# Mutating a Minibinder Against a Barstar Family Protein

The target was a Barstar family protein from Cytophagales.

Target sequence: MNNLSICIPADFPEEFGVIKIDANKTKTLREFYEVMAEVFEFPDYFGFNLDSFDEMINDLSWIEDEKLAVYFENSESFLVNERNETKIITLLDMLDATCEDWKWMEEVDDELPKKSLLFGFSAGERIQDLLNKLS

Starting binder: SRIRERIDELKAEAEALIEQLPPSIREVYQHQFERAERFLAIIERQRRNGASAERYMRLLTKLADLLESLINRLRKAIALARAEQ

Computed backbone of the complex, before any changes:
Amino acid sequence: MNNLSICIPADFPEEFGVIKIDANKTKTLREFYEVMAEVFEFPDYFGFNLDSFDEMINDLSWIEDEKLAVYFENSESFLVNERNETKIITLLDMLDATCEDWKWMEEVDDELPKKSLLFGFSAGERIQDLLNKLS
Amino acid sequence: SRIRERIDELKAEAEALIEQLPPSIREVYQHQFERAERFLAIIERQRRNGASAERYMRLLTKLADLLESLINRLRKAIALARAEQ
Repeated sequence: MNNLSICIPADFPEEFGVIKIDANKTKTLREFYEVMAEVFEFPDYFGFNLDSFDEMINDLSWIEDEKLAVYFENSESFLVNERNETKIITLLDMLDATCEDWKWMEEVDDELPKKSLLFGFSAGERIQDLLNKLS
Repeated sequence: SRIRERIDELKAEAEALIEQLPPSIREVYQHQFERAERFLAIIERQRRNGASAERYMRLLTKLADLLESLINRLRKAIALARAEQ
């Protein structure tokens, strides 16, 4: 399964815990960071910006869960009020790279913390166009 | 040794491309590059500690693929940022 995909929740492998997020609550980057901080229990020093989010999502040492899938319902609303498309694409690139790097950590060193992340989106032309720009 | 030379070339290209990014997004890609460097350091350490030549070459080949992917994404990010100016 791709790191980022357009899918339904049932498409995730059974061993993944699925977290459903209503993308109507993540129309801006700030709202996205707030929701992610709640979902992933980010520590108090989270700065609600792209660099801080990068640091948090590549750590996850405070979470017991090993396999998590984040699913955005109503994907047409995902960052829909964010005008800077470069920032949207950069966030999606970061999510993809984070999923891939967790696979690398498992591959290269079996003593490192093991995490697996997947991100899914409900079907829509807007999210399809955004994801096409990653490839 | 040929794959290691290619990795060095890919690293140099990635570093040059990261400098062309707008400052607002540069750190995200810099961190991806730094993680690739950490994976390389781990692969090299495993080789020194007795990992087989086959495992070493397989992981170096995969790392080259990771760096090529990063370079492709860097080029797209640069082009997108320029188009939005």

All structures and binding effects described here were computed, and none was measured.

## Round 1

V28->N, F39->K and K76->T: predicted binding deteriorated sharply versus the starting binder, which remained the parent sequence. In the binder's second helix, N28 placed a polar amide where valine had met target L50, T90 and M94, and K39 gained a salt bridge to target D101 but lost M105. In its third helix, T76 gave up a hydrogen bond to target S135. No single mutation could be blamed.

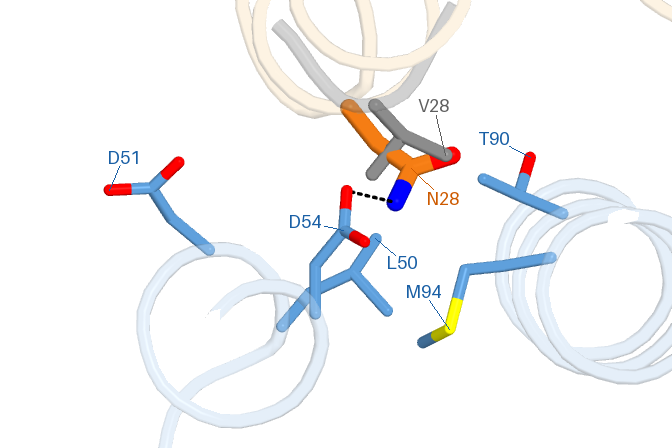
V28->N near target L50, T90 and M94, with the old side chain gray, the new one orange and target residues blue. These views use one predicted model apiece and draw its polar contacts as dashes; the discussion ignores those that don't recur across predictions.

## Round 2

Modeling suggested that, upon F39->K alone, the binder lost affinity. Phenylalanine had lain against target D101, W104 and M105. Lysine paired with D101 and still touched W104, but the binder's R55, L59 and K62 shed contacts nearby. In this background, the salt bridge apparently did not repay the lost packing.

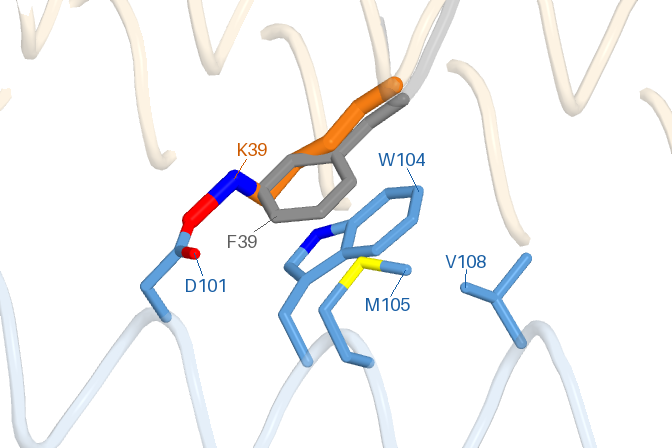
F39->K beside target D101, W104 and M105.

## Round 3

Once S24->L, F39->D and I43->M were introduced, the predicted interaction weakened. The binder's loop residue L24 reached target K87, and M43 kept isoleucine's contact with target W104. D39 hydrogen-bonded to W104 but left D101 and M105. An acid may have been poorly suited to this acidic neighborhood, although it was not tested alone.

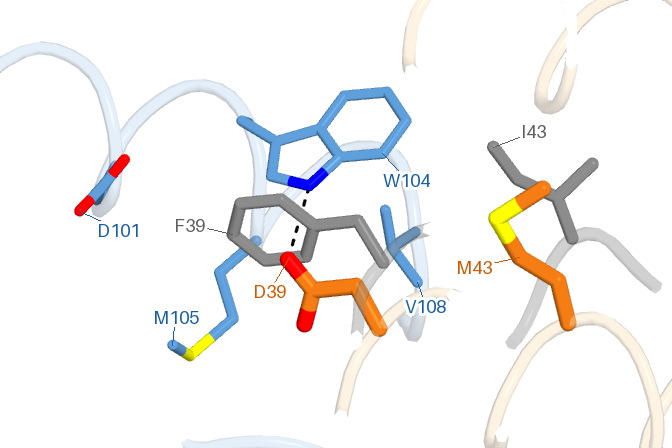
F39->D and I43->M near target D101, W104 and M105.

## Round 4

The E27->N variant outperformed the parent sequence in predicted binding and replaced it. Glutamate in the binder's second helix had sat close to target D51, a like charge. Asparagine stayed against D51 and formed a hydrogen bond with it. Relief of electrostatic repulsion was the likely benefit.

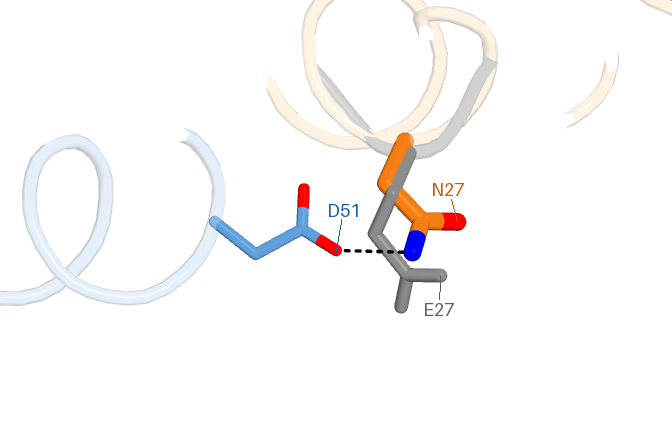
E27->N beside target D51.

## Round 5

I25->V, N27->G and N72->R: predicted binding fell far below that of the parent sequence. The shorter V25, in the binder's loop, kept target T90 but lost T86, while G27 gave up the hydrogen bond to target D51. Binder position 72 made no lasting contact before or after. Thinner packing may have contributed, but the effects were not separated.

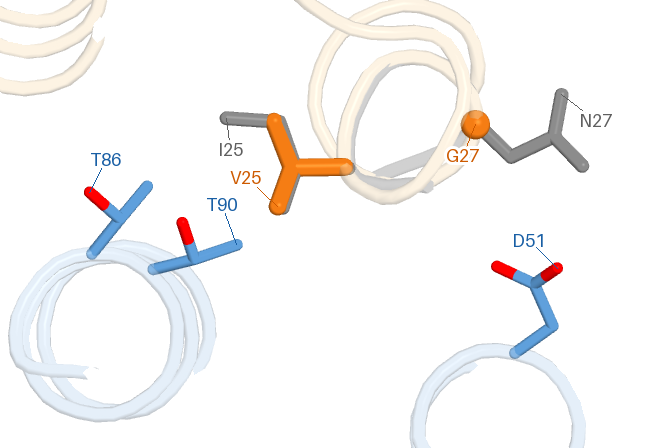
I25->V and N27->G near target D51, T86 and T90.

## Round 6

According to modeling, F39->Y, I42->Y and L66->F cost the binder much of its affinity. Y39 hydrogen-bonded to target D101 but lost M105, and Y42 extended from target V108 to D109. F66 scarcely reached target W104, against which leucine had rested, and binder Q46 lost its hydrogen bond to V108. The larger aromatics possibly fitted poorly together.

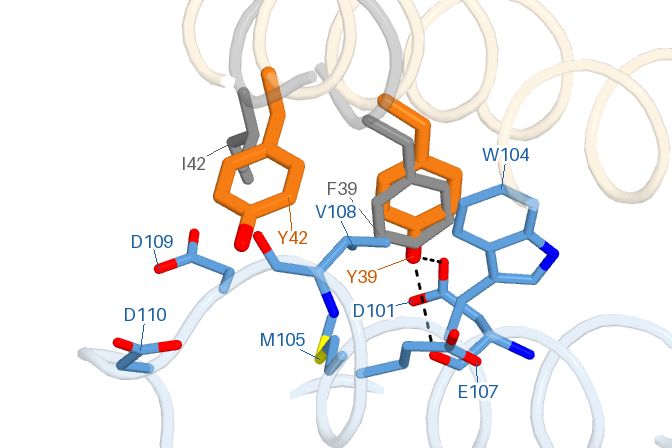
F39->Y and I42->Y near target D101, W104, V108 and D109.

## Round 7

With R55->H, L59->V and L63->G in the binder's third helix, the predicted interaction weakened. H55 and V59 added hydrogen bonds to target V108 and W104, respectively, but G63 largely lost leucine's contact with W104. Glycine also tends to destabilize helices, which may have helped outweigh the gains.

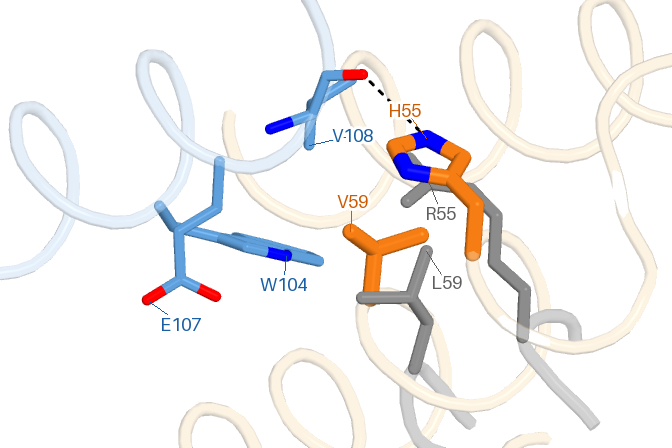
L59->V and R55->H near target W104, E107 and V108.

## Round 8

The combination of F39->K, S69->T and N72->R surpassed the parent sequence in predicted binding and was carried forward. K39 again traded target M105 for a salt bridge to D101. Binder position 69 remained out of steady contact, while R72 newly hydrogen-bonded to the backbone of target L134. Elsewhere, binder R73 engaged target D96 and A97, and binder Y29 gained a hydrogen bond to target T90.

F39->K had lowered predicted affinity in round 2, and N72->R had belonged to a losing set in round 5. The benefit therefore seemed to depend on context and could not be assigned to one mutation.

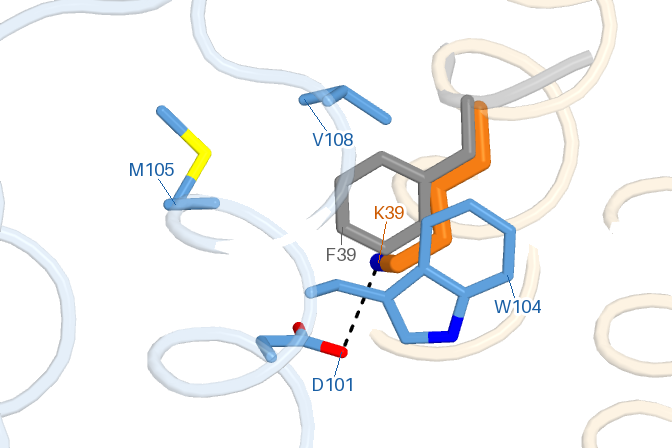
F39->K near target D101, W104, M105 and V108.

## Round 9

L80->N: predicted binding deteriorated versus the new parent sequence. Leucine, late in the binder's third helix, had rested on target I89, whereas asparagine only grazed it. Binder Y29 also lost its hydrogen bond to target T90. This spot appeared to favor a nonpolar partner.

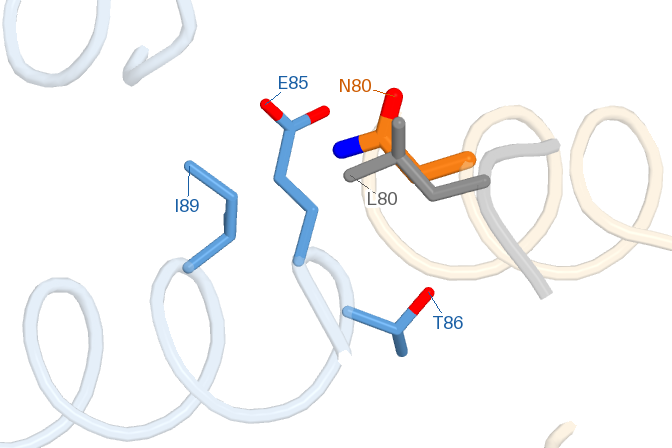
L80->N near target T86 and I89.

## Round 10

Modeling indicated a large loss of affinity upon R73->L. From the binder's third helix, arginine had lain across target D93 and A97 and formed a salt bridge with D96. Leucine kept only the D93 contact, and binder Y29 again lost its hydrogen bond to target T90. Both length and positive charge probably mattered on this acidic helix.

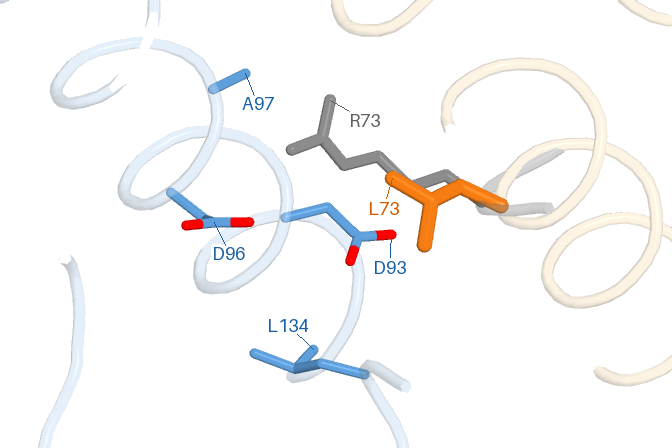
R73->L beside target D93, D96 and A97.

## Round 11

After S24->D, N27->G and H31->G, the predicted interaction persisted essentially unaltered, and the parent sequence was kept. D24 touched target K87, while G27 and G31 gave up hydrogen bonds to target D51 and D54. Unless D24 compensated, those bonds contributed little, consistent with charge removal explaining round 4.

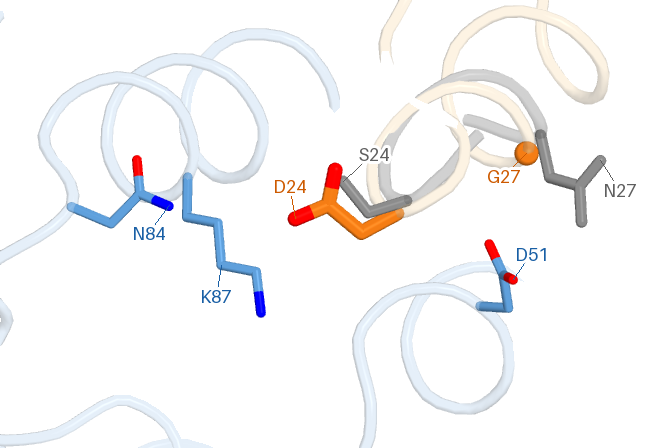
S24->D and N27->G near target D51 and K87.

## Round 12

The Y29->S variant fell far short of the parent sequence in predicted binding. Tyrosine, in the binder's second helix, had both packed against and hydrogen-bonded to target T90 and D93. Serine made no lasting contact, and binder I25 and V28 also lost T90. The ring seemed to anchor this region in a way that a hydroxyl on a short side chain could not.

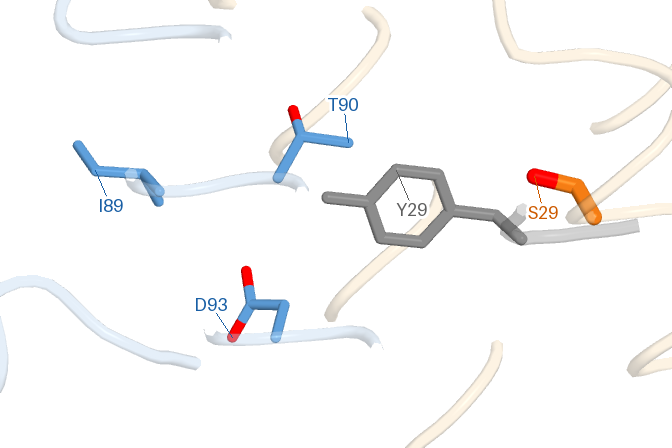
Y29->S near target I89, T90 and D93.

## Round 13

Y29->R, R72->I and K76->Y: predicted binding dropped steeply versus the parent sequence. R29 formed a salt bridge with target D93 but lost T90. I72 and Y76 surrendered backbone hydrogen bonds near the target's C-terminus, although Y76 packed against target I89 and K133. Given round 12, losing Y29 was a plausible, though unisolated, cause.

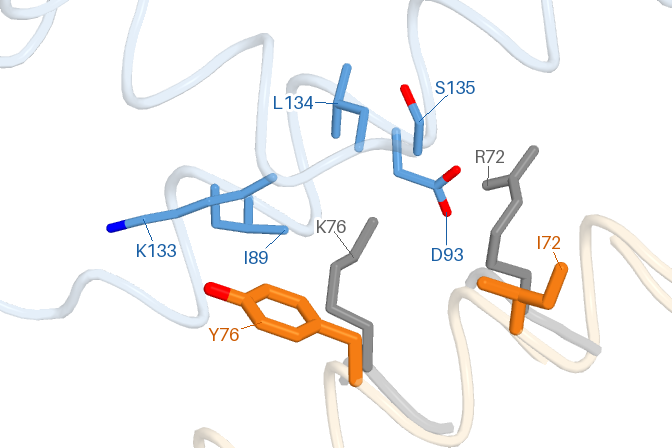
K76->Y and R72->I near target I89, K133 and L134.

## Round 14

Modeling suggested that the binder retained its affinity upon E84->Q, which was not adopted. Near the end of the binder's third helix, glutamine preserved the hydrogen bonding to target T86 and removed a like charge near target E85. Repulsion may have mattered less at this edge of the interface than beside D51.

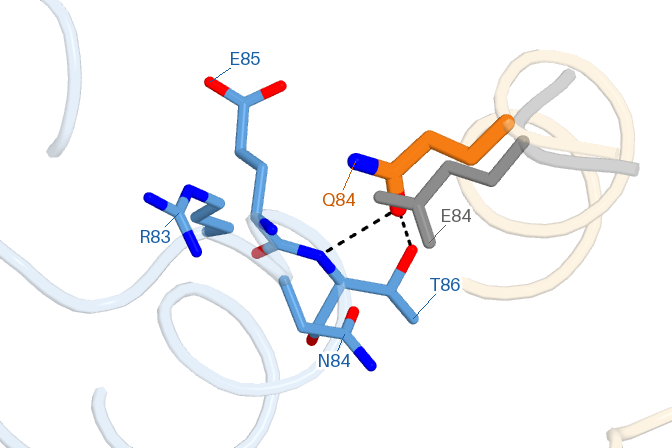
E84->Q beside target E85 and T86.

## Round 15

Once Q32->R entered the binder's second helix, the predicted interaction weakened. Arginine kept glutamine's contact with target A97 and added a salt bridge to D93. However, binder R73 shifted from A97 toward target L134, binder Y29 lost its hydrogen bond to target T90, and binder R35 packed less against target D101. The new arginine may have disturbed its neighbors.

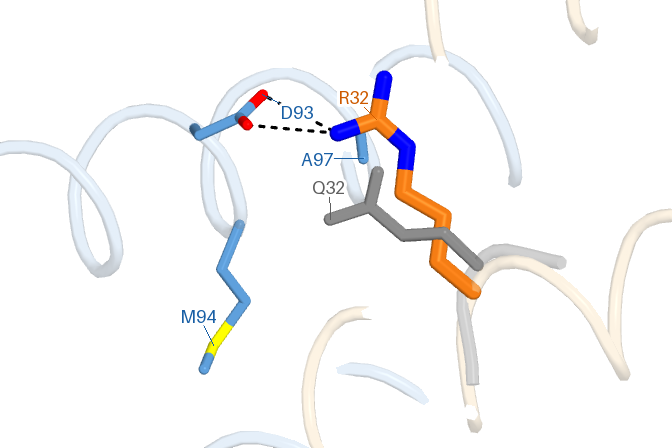
Q32->R near target D93, M94 and A97.

## Round 16

The set H31->S, R58->E and K76->A roughly matched the parent sequence in predicted binding and was not retained. S31 lost the hydrogen bond to target D54, E58 the salt bridge to E107, and A76 the backbone bonds to K133 and L134. These polar contacts seemed dispensable, although a new salt bridge between binder R73 and target D93 may have compensated.

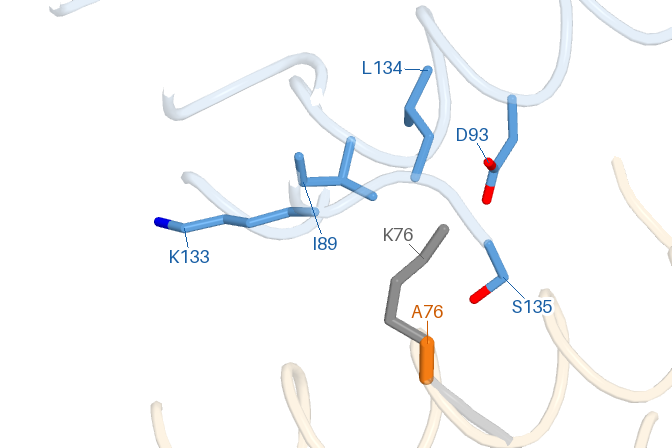
K76->A near target K133, L134 and S135.

## Round 17

K62->Y: predicted binding held steady, and the parent sequence stayed in place. Lysine in the binder's third helix had touched target W104 and E107. Tyrosine kept W104 and exchanged E107 for packing and a hydrogen bond with target E100, apparently an even trade.

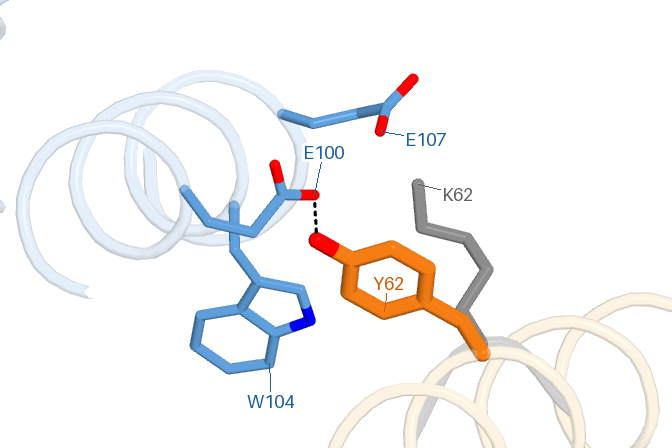
K62->Y near target E100, W104 and E107.

## What the predictions favored

The best design emerged from round 8 and carried E27->N, F39->K, S69->T and N72->R. Its interface was modeled with confidence, and its predicted binding far exceeded that of the starting binder.

Final binder: SRIRERIDELKAEAEALIEQLPPSIRNVYQHQFERAERKLAIIERQRRNGASAERYMRLLTKLADLLETLIRRLRKAIALARAEQ

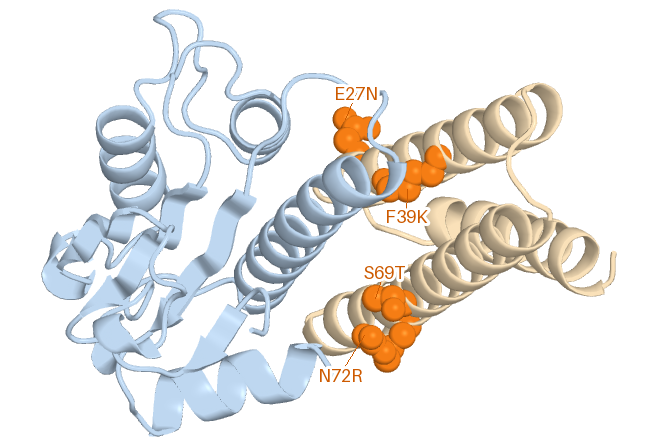
The final complex, with the target pale blue, the binder pale orange and side chains that differ from the start as orange spheres.

The predictions most clearly favored tyrosine at binder position 29 against target T90 and D93, and a long, basic side chain at 73 beside target D96. They also preferred a nonpolar residue at 80 against target I89, an uncharged one at 27 beside target D51, and glutamine over arginine at 32.

Less directly, they supported keeping the binder's I25 and V28 near target T90, and its aliphatic residues around target W104. Lysine at 39, facing target D101, was favored only in a design that also carried N27, T69 and R72. Binder positions 31, 58, 62, 76 and 84 tolerated some change.

The changes to avoid were shrinking the anchors at 29 and 73, making position 80 polar, placing an acid beside target D51, and adding several bulky aromatics around target W104. A new salt bridge or hydrogen bond did not reliably improve predicted binding when existing packing was lost.